User: The target is TrmH, a group 3 RNA methyltransferase from Actinomycetota. Where does this 76-residue minibinder sit on it?

Target: MPADAQLVDRVRAALADAGEISERRMFGGVAFLSSGNMVCAVVGGRLLLRLGTDGTEAALREPHTRPMDFTGRPARGAIFVEPPGCATDPALRAWVERALGFAATLPPKRAGRN

Starting binder: MTLKERFDARLAELAEAMKGSPADEGHFLVRFFIAAMNNQGYTITKDDARRLLDEIERIYSPGELERNREFEAALQ

This is the structural model for those sequences.
Amino acid sequence: MPADAQLVDRVRAALADAGEISERRMFGGVAFLSSGNMVCAVVGGRLLLRLGTDGTEAALREPHTRPMDFTGRPARGAIFVEPPGCATDPALRAWVERALGFAATLPPKRAGRN
Amino acid sequence: MTLKERFDARLAELAEAMKGSPADEGHFLVRFFIAAMNNQGYTITKDDARRLLDEIERIYSPGELERNREFEAALQ
């Protein structure tokens, strides 16, 4: 199922005032980057957020969040928000701004590790 | 294209994305990949998880993996 176009539009609007935002279609979803750093992605109707370890732990105590895991263990650094958790624009903006805040702690641009 | 063929194609896409990214962003990319495959009806098998770990280990140095042990714990 492709990324929900309305959710993508809403995320784009929430990032409208942020500088250096780019979009990338990946894996059949849509990723949003800030100065080359991944912020969030839309997968179907769900919002995947990059919040870092501390931000993820805090977010998982809130309603409508789910950990990303392979083996039933909570993933660190990323979560998704189920549709009820981002149903209103203020709720969506709050989540996107938290992810943007984490990305702002990262060095700008993509750099290889070689 | 079968679901398995789609997985193989997207695994290659993931590997290319990780080569341009530090390991902590690599963790996010892996989560995004898994979520996208599940959304398309593909359930990651144990063999698929091993293949994914092999790609991660091929791309990132042991030092990077040590600091980001979440990959290993999550994959068993």
């Amino acid at each position: 199922m492709p990324a929900d176009a309305q959710l993508v539009d809403r995320v784009r609007a929430a990032l409208a005032d942020a500088g250096e935002i780019s979009e990338r279609r990946m894996f059949g979803g849509v990723a949003f980057l800030s100065s080359g750093n991944m912020v969030c992605a839309v997968v179907g109707g769900r919002l995947l957020l990059r919040l870092g370890t501390d931000g993820t732990e805090a977010a998982l105590r809130e309603p409508h969040t789910r950990p990303m895991d392979f083996t039933g263990r909570p993933a660190r650094g990323a979560i998704f928000v189920e549709p009820p958790g981002c149903a209103t624009d203020p709720a969506l903006r709050a989540w996107v701004e938290r992810a943007l805040g984490f990305a702002a702690t990262l060095p700008p641009k993509r750099a290889g590790r070689n | 294209m079968t679901l398995k063929e789609r997985f193989d194609a997207r695994l290659a896409e993931l590997a290319e994305a990780m080569k341009g990214s530090p390991a902590d962003e690599g963790h996010f990319l892996v989560r995004f990949f898994i979520a996208a495959m599940n959304n398309q009806g593909y359930t990651i098998t144990k063999d698929d998880a091993r293949r994914l770990l092999d790609e991660i280990e091929r791309i990132y140095s042991p030092g990077e993996l040590e600091r980001n042990r979440e990959f290993e714990a999550a994959l068993q």

Reply: Its second helix lies across target strands bearing Met38, Val43, Leu48 and Arg50, flanked by loops carrying Phe27 and Phe70. All structures here, and all changes in binding, are computed rather than measured.

User: What does p.Glu25Arg/p.Glu64Lys do to the binder?

Reply: It is predicted to be very harmful, leaving no reliable pose. Binder Glu25 originally hydrogen-bonds to the target's Met38 backbone beside Arg50, where another arginine may be repelled. Binder Glu64 has no steady contact, though its substitution could contribute.

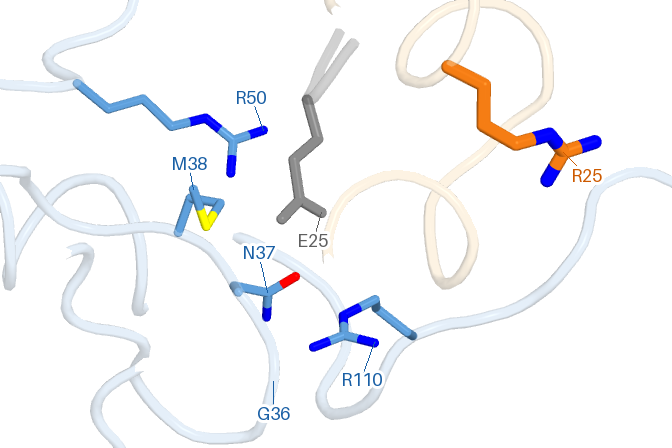
Substitution p.Glu25Arg is overlaid on the earlier pose, old side chain gray and new orange, with target Met38 and Arg50 in blue. Only one of the repeated predictions is pictured each time, with dashes for its possible hydrogen bonds; the discussion ignores those that don't recur across predictions.

User: And p.Gly20Thr/p.Asn38Arg?

Reply: This variant is predicted to be helpful and becomes the parent sequence. Neither old residue steadily touches the target. Now binder Arg38 hydrogen-bonds to the backbone of target Asp69, while Thr20 grazes target Lys109. Arginine's reach may explain the gain, but the substitutions come together.

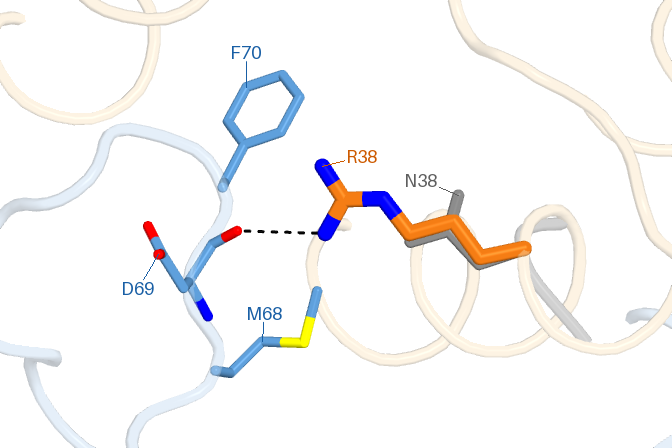
Substitution p.Asn38Arg appears with target Met68, Asp69 and Phe70.

User: What about p.Phe28Ile/p.Phe33Tyr?

Reply: The pair is predicted to be severely harmful. Binder Phe28 nestles among target Met38, Cys40, Leu48, Leu49, Arg50 and Ala78; isoleucine keeps only Arg50 and Ala78, probably underfilling the pocket. Binder position 33 meets target Phe27 either way.

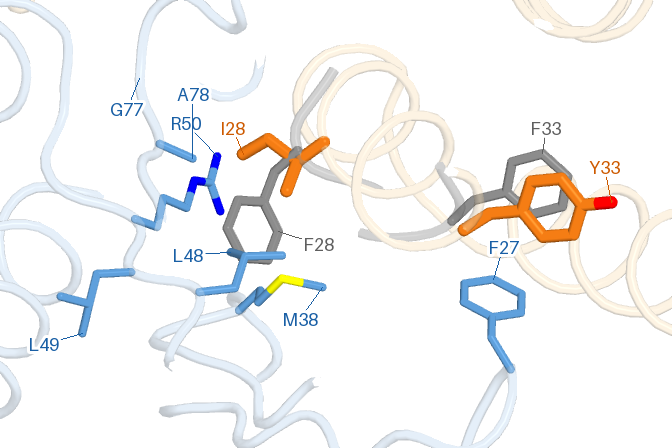
Substitutions p.Phe28Ile/p.Phe33Tyr appear with target Phe27, Met38 and Arg50.

User: How does p.Arg10Asp/p.Arg31Leu fare?

Reply: It is predicted to be harmful. Binder Asp10 preserves the contacts with target Phe27. Binder Leu31 keeps target Ala75 but trades Met68 and Ala78 for Phe70, suggesting a poorer fit.

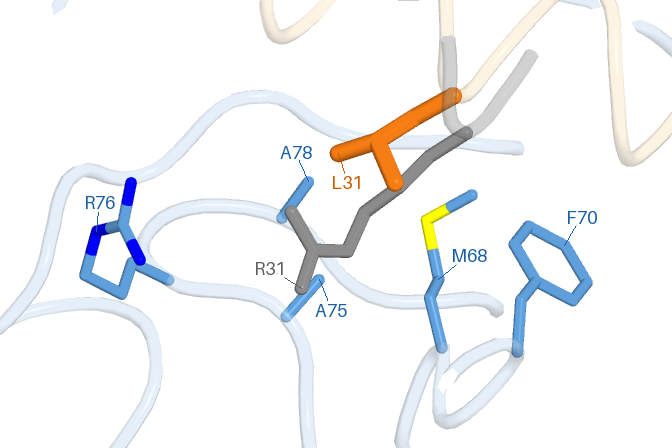
Target Met68, Phe70 and Ala75 accompany p.Arg31Leu.

User: And p.Arg10Asp/p.Arg31Ile?

Reply: This combination is predicted to be helpful, and both substitutions enter the parent sequence. Binder Ile31 retains target Met68, Ala75 and Ala78 and adds Leu48, while Asp10 still rests against target Phe27. Only position 31 differs from the previous variant, so isoleucine's branching near the backbone apparently suits this hydrophobic patch better than leucine's shape.

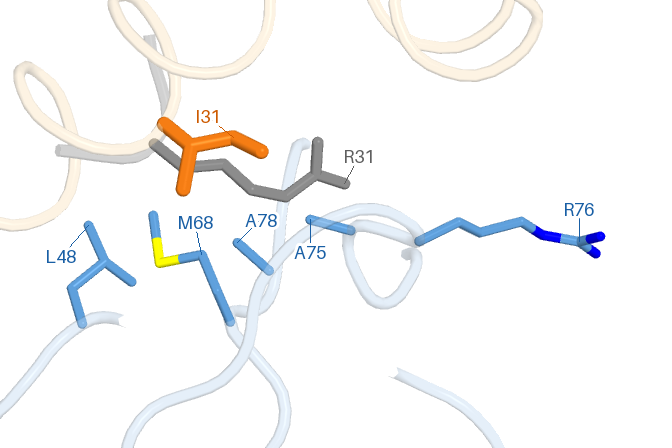
Target Leu48, Met68 and Ala78 accompany p.Arg31Ile.

User: What happens with p.Asp24Leu/p.Phe33Ile?

Reply: That is predicted to be very harmful. Binder Asp24 forms a salt bridge with target Arg50; leucine cannot, and lies against target Arg24 and Leu33 instead. Binder Ile33 still meets target Phe27. Losing either the charge or the ring could matter.

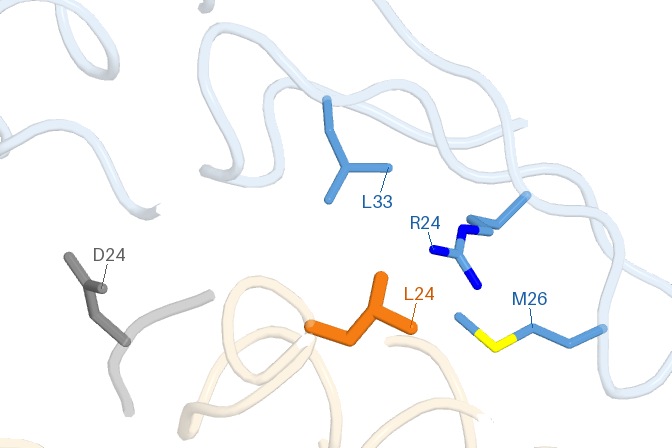
Substitution p.Asp24Leu appears near target Arg24 and Leu33, with the old binder overlaid on the new pose.

User: And p.Leu14Ser/p.Leu29Ser?

Reply: The serines are predicted to be highly harmful, and no dependable pose emerges. Binder Leu14 covers target Phe27, and Leu29 covers target Met26 and Met38. Small polar side chains probably leave these greasy surfaces exposed.

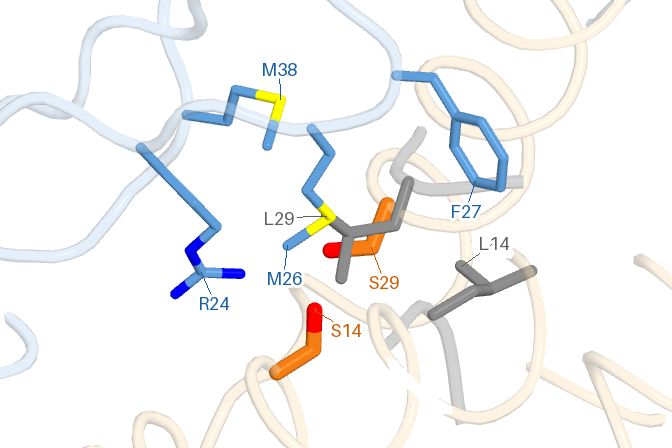
Substitutions p.Leu14Ser/p.Leu29Ser appear with target Met26, Phe27 and Met38.

User: What about p.Lys19Arg/p.Glu70Phe?

Reply: It is predicted to be harmless, with no gain, so the parent sequence stays. Binder position 19 loses a faint touch on target Arg113, and the new phenylalanine only brushes target Arg76, where glutamate rested. Both contacts seem peripheral.

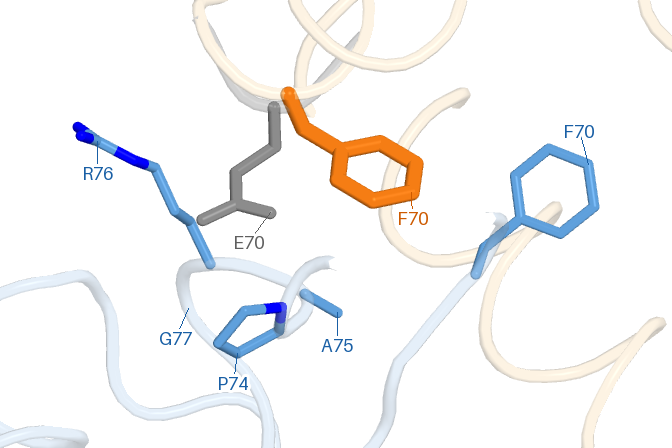
Target Ala75 and Arg76 accompany p.Glu70Phe.

User: How about p.Phe28Tyr/p.Phe32Ile?

Reply: Together they are predicted to be very harmful. Binder Tyr28 hydrogen-bonds to target Arg50 but loses Cys40, Leu48 and Ala78. Binder Ile32 merely skims the pocket that phenylalanine filled, losing target Gly29, Val43 and Leu48 entirely. Poorer packing at either position could be responsible.

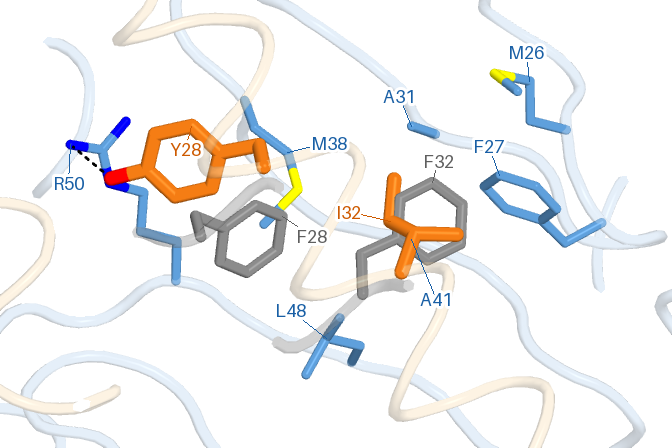
Substitutions p.Phe28Tyr/p.Phe32Ile appear with target Met26, Leu48 and Arg50.

User: And p.Phe28Ile/p.Ile34Ala?

Reply: This variant is predicted to be harmful. Binder Ile28 loses target Cys40 and Leu48 while gaining Met68, and Ala34 keeps target Phe70 but releases Met68. The pose shifts, perhaps to accommodate the smaller side chains.

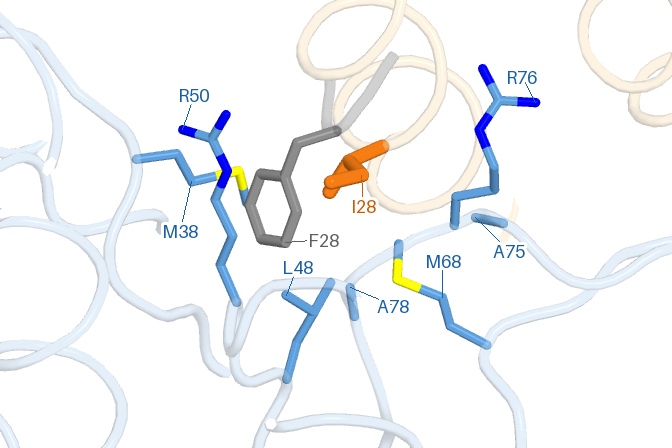
Target Met38, Leu48 and Met68 accompany p.Phe28Ile.

User: What does p.Pro62Lys/p.Ala74Leu do?

Reply: It is predicted to be strongly harmful. Binder Ala74 sits against target Phe70, whereas leucine finds no stable contact and the binder shifts. Leucine may be too bulky. Binder position 62 makes no steady contact either way, so contacts cannot explain its part.

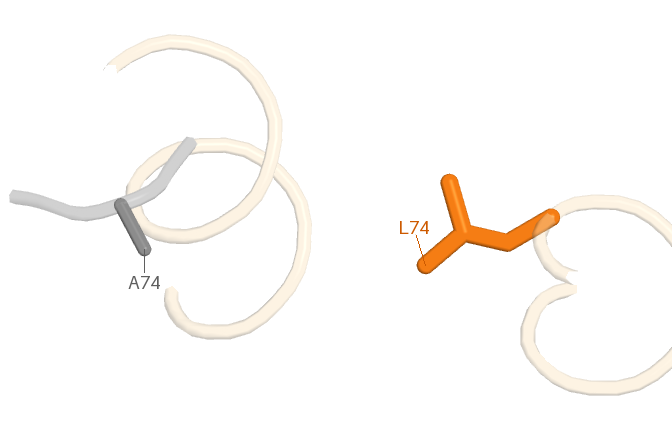
Substitution p.Ala74Leu is shown with the old binder overlaid on the new pose and no target residue close enough to draw.

User: And p.Phe32Tyr/p.Asn68Phe?

Reply: The pair is predicted to be helpful and joins the parent sequence. Binder Tyr32 keeps most of phenylalanine's packing and adds hydrogen bonds to the backbone of target Met26, Gly29 and Val30. Its hydroxyl plausibly satisfies polar groups within a hydrophobic pocket. Binder position 68 has no steady contact before or after, but could contribute indirectly.

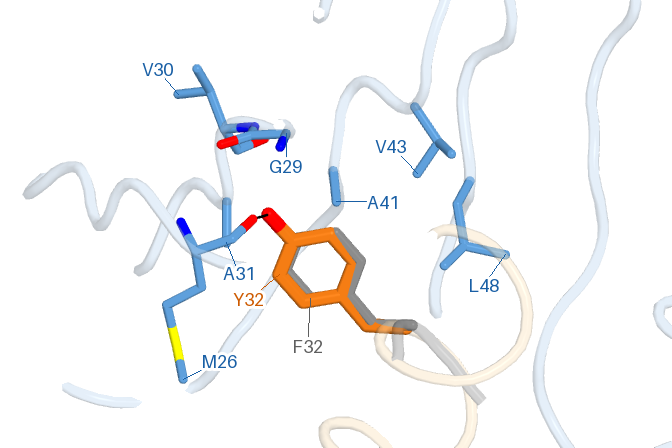
Target Met26, Gly29 and Val30 accompany p.Phe32Tyr.

User: What about p.Ile31Gln/p.Arg38Ile?

Reply: This is predicted to be harmless, ranking about level, and is not carried forward. Binder Gln31 loses target Leu48 and Ala75 but hydrogen-bonds to the Arg76 backbone. Binder Ile38 exchanges the bond to target Asp69 for packing against Met68 and Phe80. These trades may cancel.

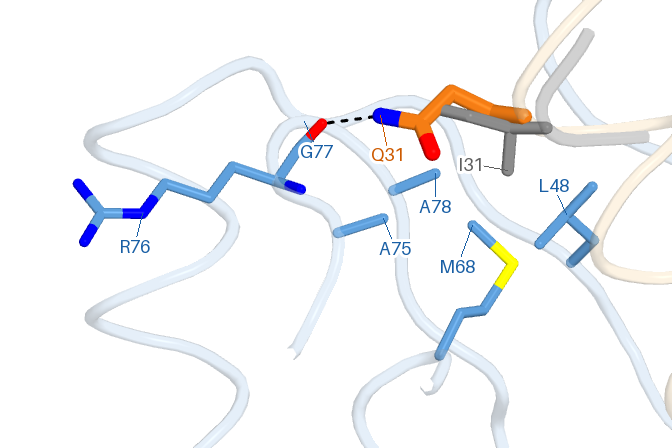
Substitution p.Ile31Gln appears with target Met68, Arg76 and Ala78.

User: How does p.Ala35Tyr/p.Asn39Ser fare?

Reply: It is predicted to be very harmful. Binder Tyr35 adds target Arg46 and Met68 to alanine's Val43 and Phe80, yet may crowd the helix. Binder Ser39, shorter than asparagine, loses the hydrogen bond to the target's Met1 backbone.

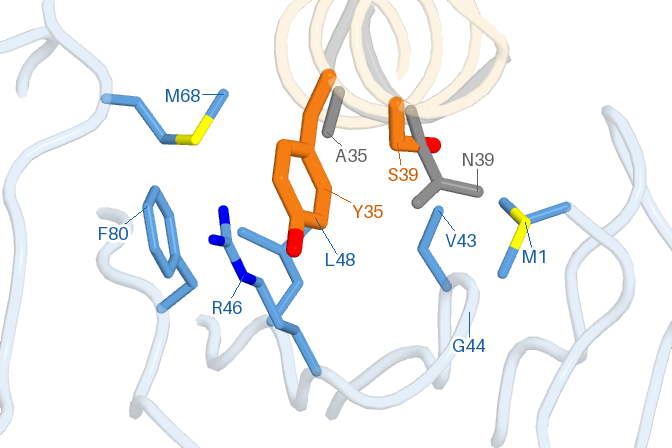
Substitutions p.Ala35Tyr/p.Asn39Ser appear with target Met1, Val43 and Phe80.

User: And p.Glu13Ser/p.Glu25Ser?

Reply: These are predicted to be severely harmful. Binder Glu13 lies against target Met26 and Phe27, while serine just grazes Phe27. Binder Ser25 hydrogen-bonds to target Asn37 but loses the Arg50 salt bridge and Met38 backbone bond. Both reach and charge probably matter.

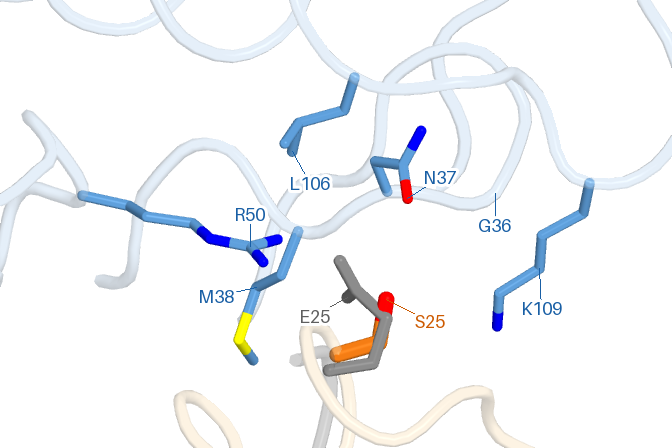
Target Asn37, Met38 and Arg50 accompany p.Glu25Ser.

User: What happens with p.Glu25Phe/p.Phe28Asn?

Reply: The variant is predicted to be highly harmful. Binder Phe25 abandons glutamate's polar bonds for target Leu33 and Ala111, and Asn28 loses target Leu48, Leu49 and Ala78. The chemistry seems mismatched: a ring replaces a paired charge, and an amide enters a hydrophobic pocket.

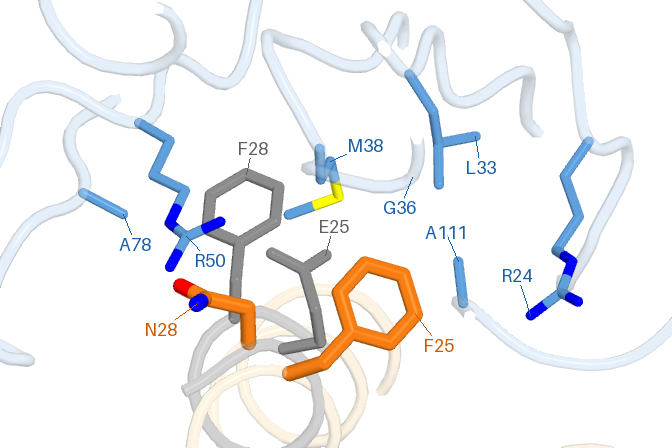
Substitutions p.Glu25Phe/p.Phe28Asn appear with target Leu33, Met38 and Arg50.

User: And p.Leu29Ile/p.Ala35Asn?

Reply: That is predicted to be harmful. Binder Ile29 swaps target Met26 for Phe27, and Asn35 swaps target Val43 for Met68. Altered branching, or a polar amide on a nonpolar surface, may be the cost.

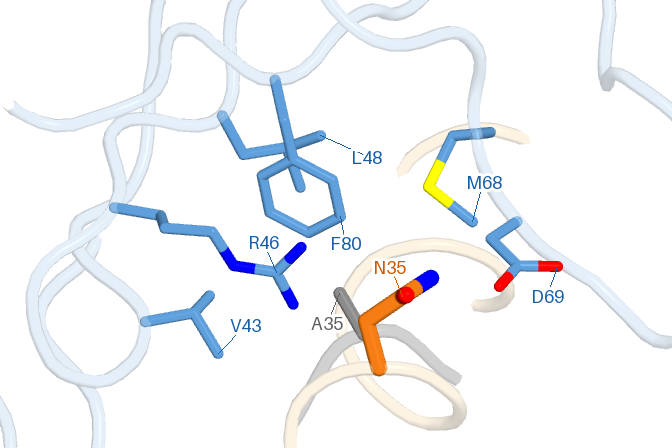
Target Val43, Met68 and Phe80 accompany p.Ala35Asn.

User: What about p.Asp24Gln/p.Phe71Ile?

Reply: It is predicted to be harmless but no better, leaving the parent sequence unchanged. Binder Gln24 keeps its backbone bond to target Arg50 and loses the Lys109 salt bridge. Binder Ile71 lets go of target Phe70 and Ala75. Those lost contacts appear dispensable here.

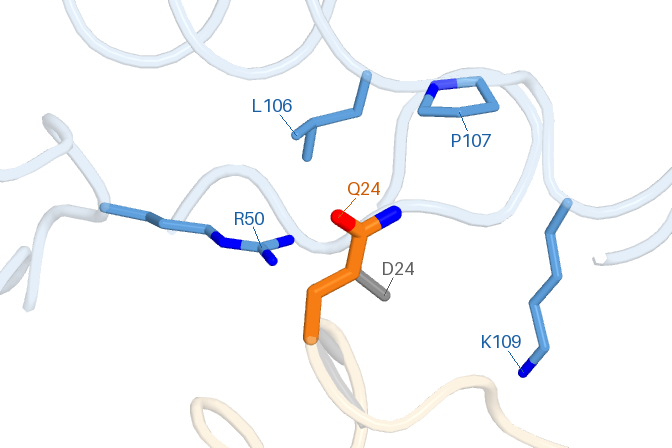
Substitution p.Asp24Gln appears with target Arg50 and Lys109.

User: Which design is best overall?

Reply: The one carrying p.Arg10Asp/p.Gly20Thr/p.Arg31Ile/p.Phe32Tyr/p.Asn38Arg/p.Asn68Phe. It is predicted to bind far better than the start, with a confidently modelled interface.

Its sequence: MTLKERFDADLAELAEAMKTSPADEGHFLVIYFIAAMRNQGYTITKDDARRLLDEIERIYSPGELERFREFEAALQ

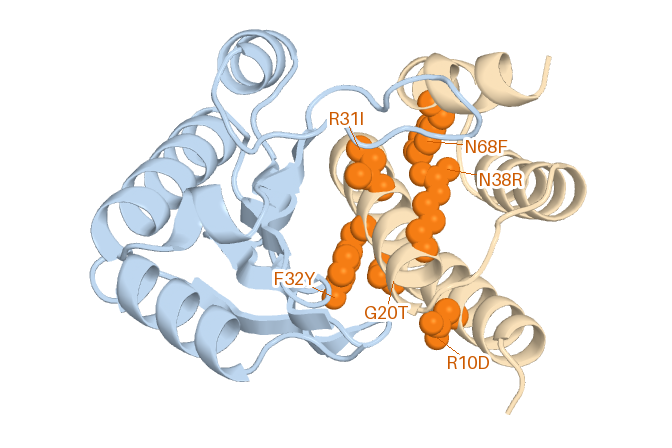
The whole complex shows the target in pale blue, the binder in pale orange and substituted side chains as orange spheres.

User: What does this target want from a binder?

Reply: The predictions favor an interface carried by the binder's second helix: acidic Glu25 beside target Arg50, aromatic Phe28 against target Met38 and Leu48, and Tyr32 combining a ring with hydrogen bonds to the target backbone. They favor hydrophobic cover from binder Leu14, Leu29, Phe33 and Ile34, isoleucine over leucine at 31, and Arg38 and Asn39 reaching the target backbone, although Gln31 with Ile38 does about as well.

Because substitutions come in pairs, most single-position preferences are inferences. The predictions argue against reversing or removing the charge at binder position 25, shrinking the rings at 28 and 32, putting serine at 14 and 29, and enlarging the alanines at 35 and 74.